The binder covers a patch where helix, strand and loop meet on a GNAT family N-acetyltransferase from Solirubrobacterales. This surface presents leucines, a tryptophan and a phenylalanine, along with an acidic loop containing a proline. The binder is an 87-residue minibinder that faces it with its second and third helices.

Target sequence: MPGASSRSTPALSGSGVAAIDCRLAAGEDELEAHFELRRAVFVHEQELFALDDRDERDDEPTTLHAVGLLDGEPRGAVRLYPLEASWREWKGDRLAVLPELRTHHLGAELVRFAVSTAGGLGGARMVAHVQLPNVRFFEHLGWRREGTPAPFHGLDHQLMSIRLDRGA

Starting binder sequence: NIKEIARELKRNLKTMLRFLKKRGLLDGNTAEALEIIFEKFIKRFFERFDHDDGHHHDEDEEDLREFLKYARKLRKYLNKIKKRKKR

Backbone model:
Amino acid sequence: MPGASSRSTPALSGSGVAAIDCRLAAGEDELEAHFELRRAVFVHEQELFALDDRDERDDEPTTLHAVGLLDGEPRGAVRLYPLEASWREWKGDRLAVLPELRTHHLGAELVRFAVSTAGGLGGARMVAHVQLPNVRFFEHLGWRREGTPAPFHGLDHQLMSIRLDRGA
Amino acid sequence: NIKEIARELKRNLKTMLRFLKKRGLLDGNTAEALEIIFEKFIKRFFERFDHDDGHHHDEDEEDLREFLKYARKLRKYLNKIKKRKKR
Repeated sequence: MPGASSRSTPALSGSGVAAIDCRLAAGEDELEAHFELRRAVFVHEQELFALDDRDERDDEPTTLHAVGLLDGEPRGAVRLYPLEASWREWKGDRLAVLPELRTHHLGAELVRFAVSTAGGLGGARMVAHVQLPNVRFFEHLGWRREGTPAPFHGLDHQLMSIRLDRGA
Repeated sequence: NIKEIARELKRNLKTMLRFLKKRGLLDGNTAEALEIIFEKFIKRFFERFDHDDGHHHDEDEEDLREFLKYARKLRKYLNKIKKRKKR
């Protein structure tokens, strides 16, 4: 057999990208998973809150809670809500991905899902207060900087936005 | 009574969303989002109303106003979709 084994192209690793699915949390189980993921990141890992990162926004009827599933398991979360009665302006926040799974794929898919969901509901634009290390991540997803960085809770944040209509 | 009206509105919303989805005027995620929001308004209304035995509170009237704002907003959104298709 002439040299075939020494000439073979290396096989790609068999662990291709895990299947990502984003959905709105419906019912108590998925909503609890959403909040558990936020606690894992914002309370336990980052220690930004003492016991729970929930606030009054979570109890508003117009607030939507999303989960990102990796191979069927909840591994990320994001929150989105309209900022005013017309539902044309939206905010996304509470983007949480488990530290061992931080790739631009799950986080990116969650952001895209939030953008698509608000757009489907008639939104014109979504905003986020983005910590400076994450600005490039959001720019790669098509978000634009609004103004210059400003202090927010003791840290510099960049207000960023994205258009939600067909012009995006 | 109010509970019956709320149940009828919920049923009518689901039927309208299903109709629009089947005609390709509303994607499944948007329909789900609207249903989730509407269910939360209904739940908030039922929970507050069930706990108020014969007392009129500003909170109850405010909840009804919020419910009606949501219903009007949803109707306006769906009418806008209908108008785009009726050309």

Nothing here is measured: every structure and outcome is a computed prediction. Each trial mutates the current lead, meaning the best binder so far, beginning with the starting design.

## Trial 1: p.Tyr70Val

Would p.Tyr70Val be considered an affinity-maturing change?

Prediction: No, affinity stays flat. Tyr70, on the binder's third helix, rests against target Trp87, whereas the smaller valine makes no lasting contact. The contacts do not explain why this loss is tolerated. The starting design remains the current lead.

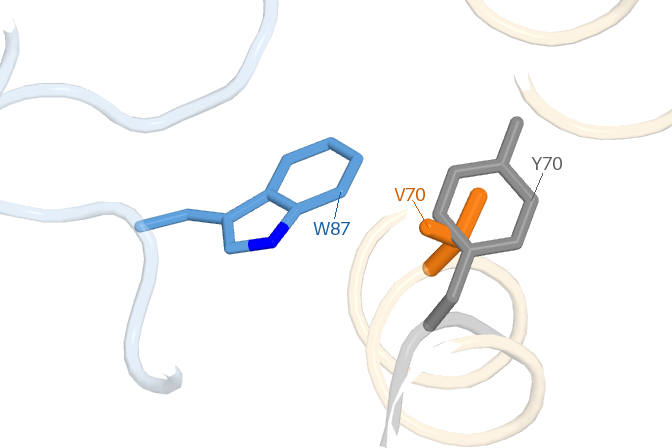
The p.Tyr70Val site beside target Trp87, with the old binder laid onto the new pose, the old side chain gray, the new one orange and the target residue blue. Throughout, dashed lines are the polar contacts of just the one model drawn; only those that persist from model to model count as bonds in the text.

## Trial 2: p.Glu32Val and p.Ala33Trp

Would p.Glu32Val with p.Ala33Trp strengthen how the binder grips the target?

Prediction: No, the pair greatly weakens the grip. On the binder's second helix, Glu32 grazes target Leu24 and Ala26, while binder Ala33 sits against target Leu121. The variant cannot be placed reliably and is dropped. Tryptophan may be too bulky for alanine's space, although the two mutations are not separated.

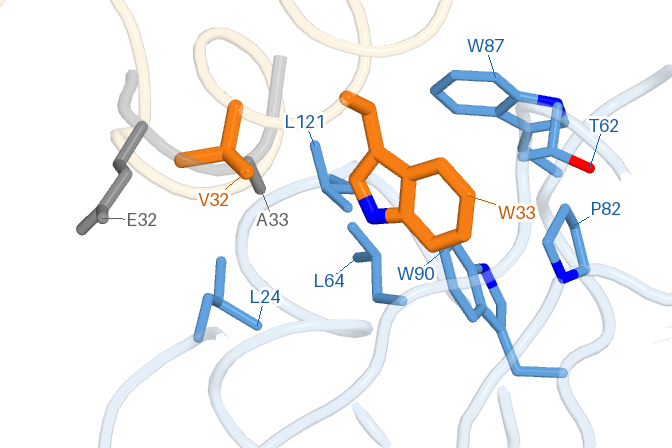
The p.Glu32Val and p.Ala33Trp variant laid onto the earlier pose, with target Leu24, Leu64, Trp87 and Leu121.

## Trial 3: p.Ala33Met and p.Lys40Asn

If p.Ala33Met and p.Lys40Asn were made, would binding suffer?

Prediction: Yes, severely. In the current lead, Ala33 meets target Leu121, and Lys40, farther along the same binder helix, lies against target Pro61 and hydrogen-bonds to the backbone of target Thr63. No dependable arrangement emerges for the variant, so neither mutation is kept. Crowding at binder position 33 is again plausible but unproven.

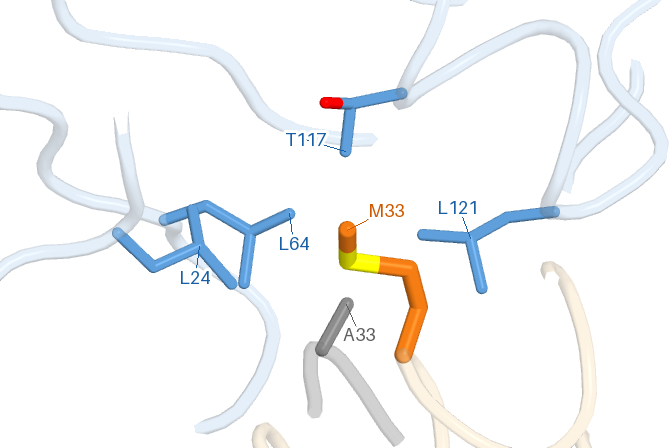
The p.Ala33Met site among target Leu24, Leu64, Thr117 and Leu121.

## Trial 4: p.Phe41Trp

Does p.Phe41Trp weaken or strengthen the binder's association with the target?

Prediction: It does neither. Phe41, on the binder's second helix, touches target Pro61 and Thr62. Tryptophan keeps only the proline contact, while binder Arg44 gains a hydrogen bond to the backbone of target Asp59. Another aromatic ring seems an adequate substitute, but phenylalanine stays.

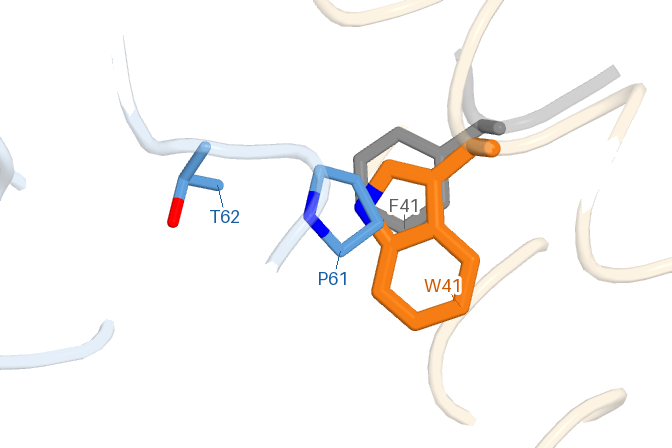
The p.Phe41Trp site beside target Pro61 and Thr62.

## Trial 5: p.Tyr70Phe

True or false: relative to the current lead, p.Tyr70Phe would favor binding?

Prediction: True. Both rings lie against target Trp87, so the contacts alone do not explain the gain. Perhaps tyrosine's hydroxyl is costly to shield from water here. Phenylalanine would shed that cost and keep the ring contact, whereas valine gives up both. The current lead now carries p.Tyr70Phe.

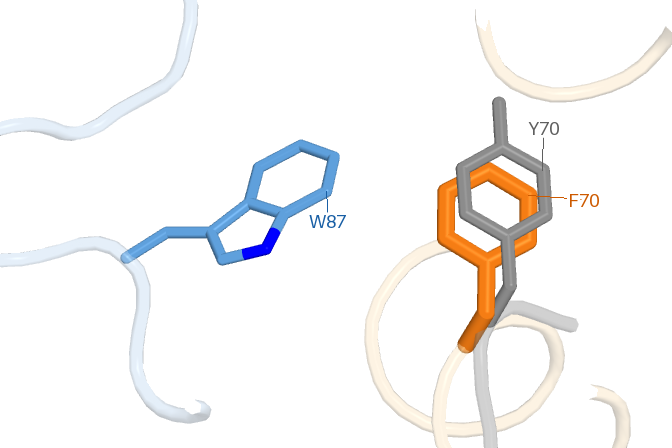
The p.Tyr70Phe site beside target Trp87.

## Trial 6: p.Leu34Trp and p.Ile37Tyr

Do p.Leu34Trp and p.Ile37Tyr undermine what the current lead already does well?

Prediction: Yes, badly. On the second helix, binder Leu34 meets target Leu121, and binder Ile37 nestles among target Thr62, Leu64 and Trp87. With both enlarged, the binder finds no convincing placement. One or both rings probably overfill space suited to aliphatic side chains. The pair is discarded.

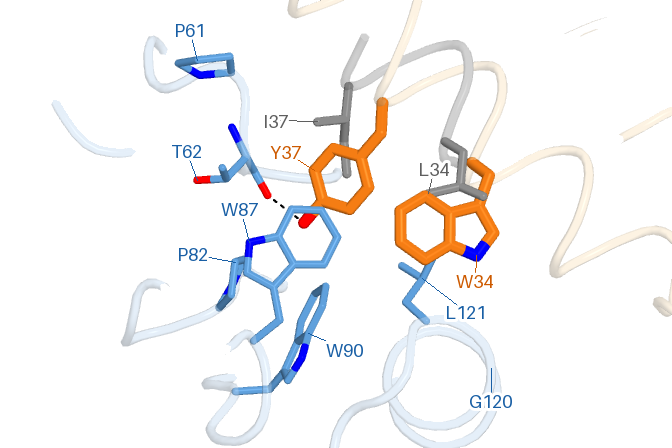
The p.Leu34Trp and p.Ile37Tyr sites with target Pro61, Thr62, Trp87 and Leu121.

## Trial 7: p.Tyr77Leu

Would p.Tyr77Leu count as affinity maturation?

Prediction: No, computed affinity stays flat. Tyr77, on the binder's third helix, touches target Leu121 and hydrogen-bonds to the backbone of target Gly120. Leucine preserves only the nonpolar contact, while binder Arg44 gains a hydrogen bond to the backbone of target Asp59. The tyrosine's bond may be dispensable or compensated. The current lead is unchanged.

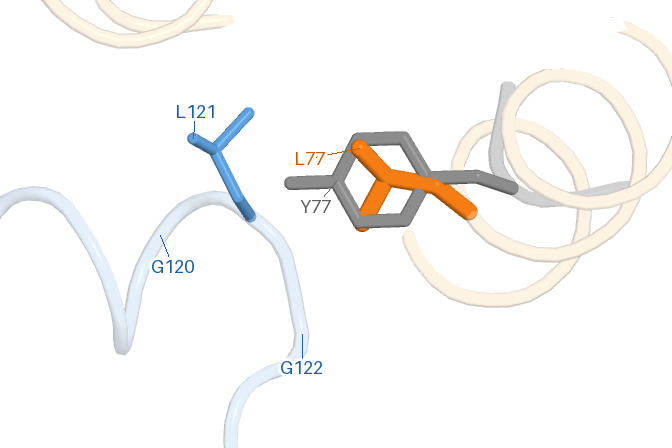
The p.Tyr77Leu site near target Gly120, Leu121 and Gly122.

## Trial 8: p.Phe41Val

Would p.Phe41Val tighten the binder's grip?

Prediction: No, it weakens the grip. Valine keeps contact with target Pro61 but loses target Thr62, while binder Lys40 and Arg44 gain hydrogen bonds to the backbone of target Pro61 and Asp59, respectively. Tryptophan loses the same threonine contact harmlessly, so the likelier problem is the missing broad ring against the proline. Phenylalanine stays.

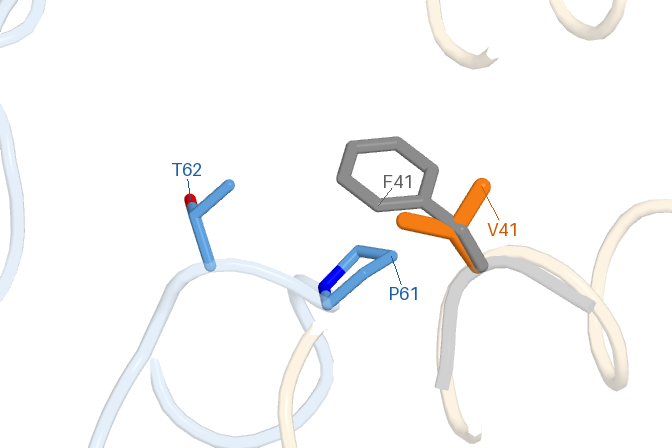
The p.Phe41Val site beside target Pro61 and Thr62.

## Trial 9: p.Glu32Arg

If p.Glu32Arg were made, would binding suffer?

Prediction: No, it would hold steady. In the current lead, Glu32 rests on target Leu24; arginine only brushes target Leu24 and Ala26. Tolerance of this reversal suggests that charge matters little at this second-helix position. The mutation is not adopted.

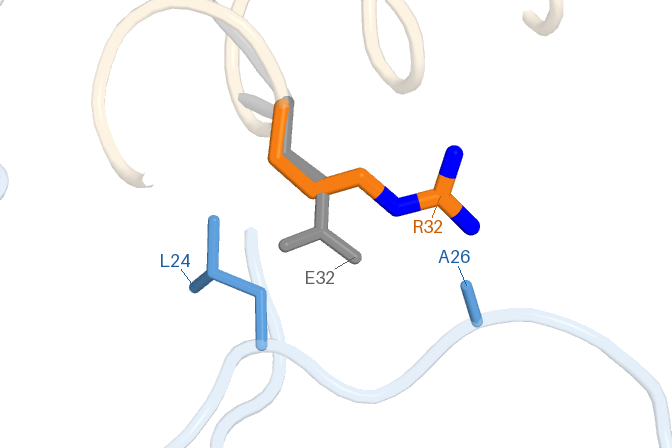
The p.Glu32Arg site near target Leu24 and Ala26.

## Trial 10: p.Lys40Gly

Does p.Lys40Gly weaken or strengthen the association?

Prediction: It does neither. Glycine loses lysine's hydrogen bond to the backbone of target Thr63 and hardly reaches target Pro61. The lysine's contacts apparently bring little net benefit, perhaps because immobilizing a flexible side chain has its own cost. The current lead stands.

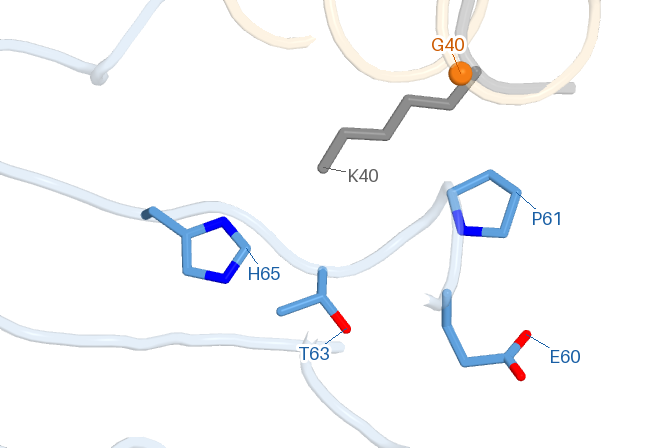
The p.Lys40Gly site with target Glu60, Pro61, Thr63 and His65.

## Trial 11: p.Arg44Lys

True or false: compared with the current lead, p.Arg44Lys would favor binding?

Prediction: False; binding would be essentially unaffected. Arg44, on the binder's second helix, touches target Pro61 and forms a salt bridge with target Glu60. Lysine keeps only the proline contact, and binder Glu32 comes away from target Leu24. The bridge seems to add little, as is common when water competes for charges. Arginine stays.

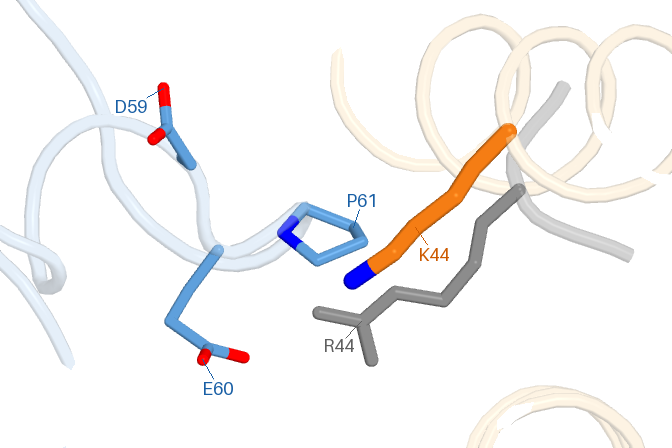
The p.Arg44Lys site beside target Asp59, Glu60 and Pro61.

## Trial 12: p.Thr30His

Does p.Thr30His undermine what the current lead does well?

Prediction: Yes, greatly. Thr30, on the binder's second helix, only skims target Gly120 and Leu121. Histidine presses against target Thr117 and Gly120 and hydrogen-bonds to the backbone of target Ser116. However, binder Glu32, Ala33 and Ile36 lose contact with target Leu24, Leu121 and Leu64, respectively. The ring may prop the helix away from these leucines. It is not kept.

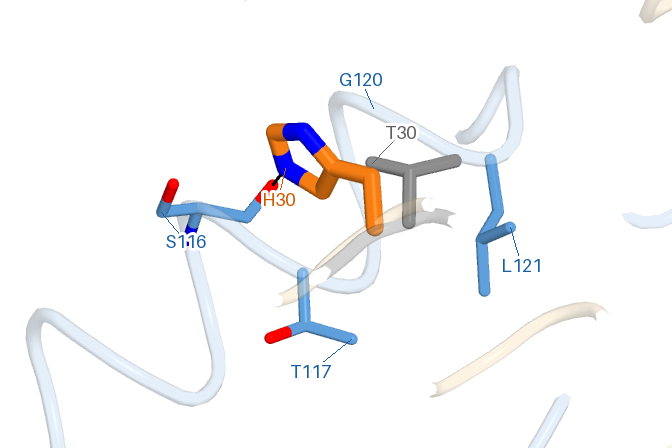
The p.Thr30His site among target Ser116, Thr117, Gly120 and Leu121.

## Trial 13: p.Arg44Leu and p.Lys73Arg

Would p.Arg44Leu with p.Lys73Arg be considered affinity-maturing?

Prediction: No, modelled affinity stays flat. Binder Leu44 retains contact with target Pro61 but cannot form the salt bridge to target Glu60. On the third helix, binder Arg73 touches target Trp87 as lysine does, adds contact with target Ala85, and moves the backbone hydrogen bond from target Ser86 to Ala85. These changes may be minor or may cancel. Neither is carried forward.

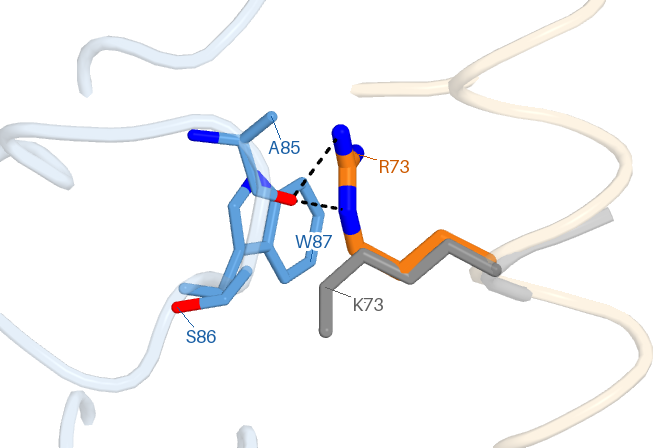
The p.Lys73Arg site beside target Ala85, Ser86 and Trp87.

## Trial 14: p.Ile37Val and p.Phe41Tyr

Would p.Ile37Val with p.Phe41Tyr strengthen the grip?

Prediction: No, binding stays roughly where it was. The shorter binder Val37 loses target Leu64 but still reaches target Thr62 and Trp87. Binder Tyr41 preserves phenylalanine's contacts with target Pro61 and Thr62. Retaining a branched aliphatic residue and an aromatic one probably preserves the fit. The current lead is unchanged.

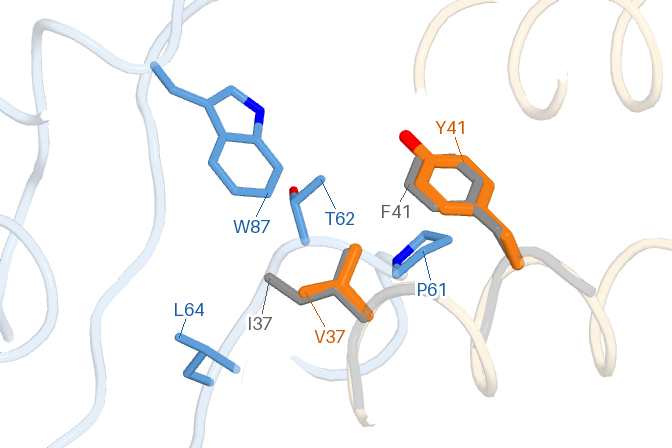
The p.Ile37Val and p.Phe41Tyr sites with target Pro61, Thr62, Leu64 and Trp87.

## Trial 15: p.Ala33Thr and p.Tyr77Gln

If p.Ala33Thr and p.Tyr77Gln were made, would binding suffer?

Prediction: Yes, heavily. The current lead's Ala33 fits against target Leu64 and Leu121. Threonine also reaches target Leu24, but the binder shifts, separating its Glu32 from target Leu24 and its Ile36 from target Leu64. Binder Gln77 loses tyrosine's contacts with target Gly120 and Leu121. Crowding, lost nonpolar contact or both could be responsible. The pair is dropped.

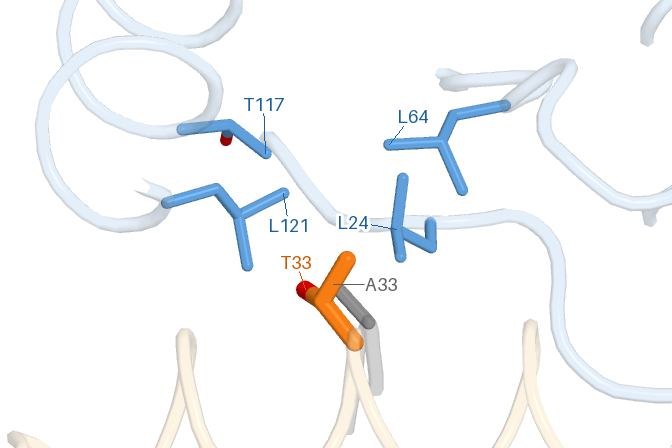
The p.Ala33Thr site among target Leu24, Leu64, Thr117 and Leu121.

## Trial 16: p.Ala33Arg and p.Tyr77Arg

Does p.Ala33Arg with p.Tyr77Arg weaken or strengthen the association?

Prediction: It weakens it sharply. Binder Ala33 faces target Leu64 and Leu121, and binder Tyr77 meets target Gly120 and Leu121. With arginines at both positions, no trustworthy complex is obtained. Long, charged side chains probably suit this nonpolar surface poorly, though neither can be blamed alone. The current lead stands.

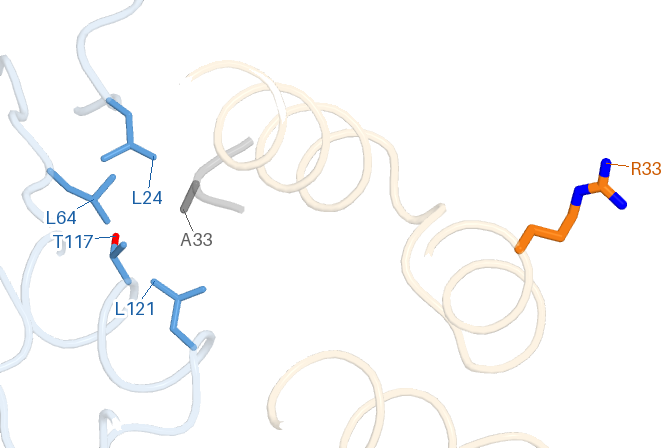
The p.Ala33Arg site, with the variant laid onto the earlier pose, among target Leu24, Leu64, Thr117 and Leu121.

## Trial 17: p.Lys40Asn and p.Lys73Tyr

True or false: relative to the current lead, p.Lys40Asn with p.Lys73Tyr would favor binding?

Prediction: True, by a large margin. Binder Asn40 still touches target Pro61 and hydrogen-bonds to its backbone instead of that of target Thr63. Binder Tyr73 keeps contact with target Trp87 and switches its backbone partner from target Ser86 to Leu121. Elsewhere, binder Arg44 trades its salt bridge with target Glu60 for a hydrogen bond to the backbone of target Asp59, and binder Glu32 leaves target Leu24.

Tyrosine may tie two parts of the target surface together with one rigid side chain, while asparagine may hold the loop with less flexibility than lysine. Neither is tested alone, so the credit goes to the pair. Both join p.Tyr70Phe in the current lead.

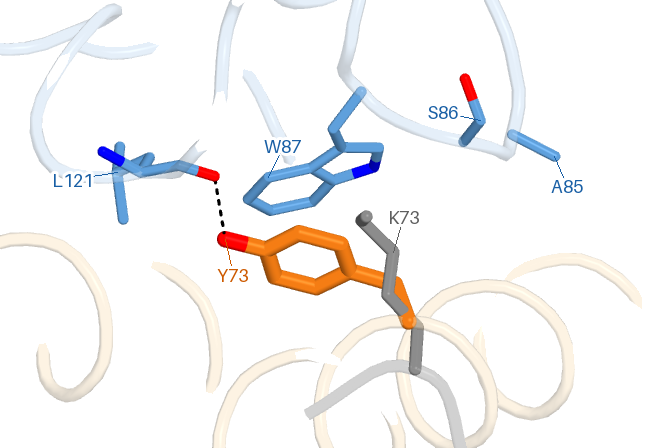
The p.Lys73Tyr site with target Ala85, Ser86, Trp87 and Leu121.

## Trial 18: p.Thr30Val and p.His55Glu

Do p.Thr30Val and p.His55Glu undermine what the current lead does well?

Prediction: No, the variant keeps pace. Binder Thr30 now rests against target Leu121; valine keeps that contact and adds target Gly120, while binder Glu32 regains target Leu24. Unlike histidine, valine is close to threonine in size, which may explain its fit. Binder position 55, in a loop, makes no persistent target contact either way. Neither mutation is kept.

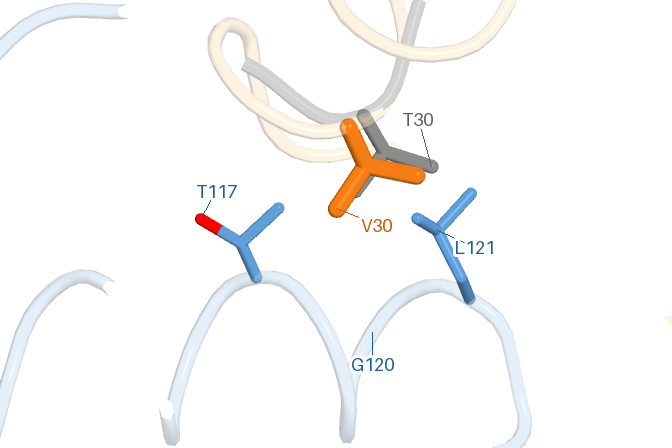
The p.Thr30Val site near target Thr117, Gly120 and Leu121.

## The resulting design

The best design carries p.Lys40Asn, p.Tyr70Phe and p.Lys73Tyr, and is predicted to bind far better than the starting design.

Final binder sequence: NIKEIARELKRNLKTMLRFLKKRGLLDGNTAEALEIIFENFIKRFFERFDHDDGHHHDEDEEDLREFLKFARYLRKYLNKIKKRKKR

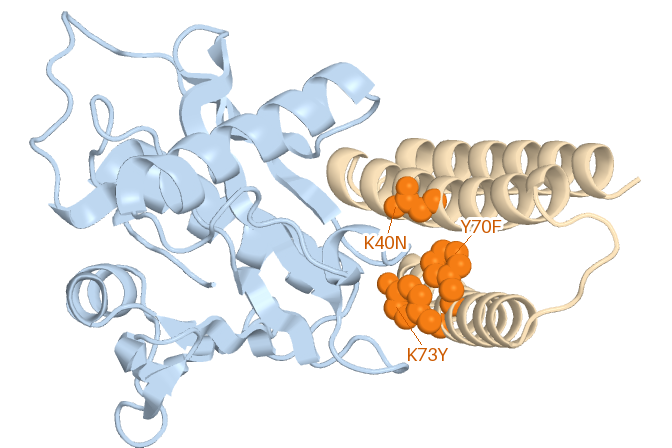
The whole final complex, with the target pale blue, the binder pale orange and side chains that differ from the start as orange spheres.

## What this target wants

The predictions favor a second helix seated closely on the target's nonpolar patch. That means alanine at binder position 33 against target Leu64 and Leu121, a compact threonine or valine at binder position 30, and aliphatic residues at binder positions 34 and 37. Binder position 41 does best with an aromatic ring against target Pro61. Binder Asn29, meeting target Phe113 and Thr117, and binder Ile36, meeting target Leu24, Ala26 and Leu64, also line the interface but are never varied.

On the binder's third helix, the predictions favor Phe70 and Tyr73 against target Trp87, the latter in combination with Asn40 on its second helix; both members of that pair hydrogen-bond to target backbone. Binder position 77 accepts tyrosine or leucine against target Leu121, and binder positions 32 and 44 tolerate some change.

The predictions disfavor histidine at binder position 30, valine at 41, and large rings at 34 and 37 together. Every variant that enlarges binder position 33 also fares far worse, although each carries a second mutation. Extra contacts appear to be a poor trade when they unseat the helix from the target's leucines.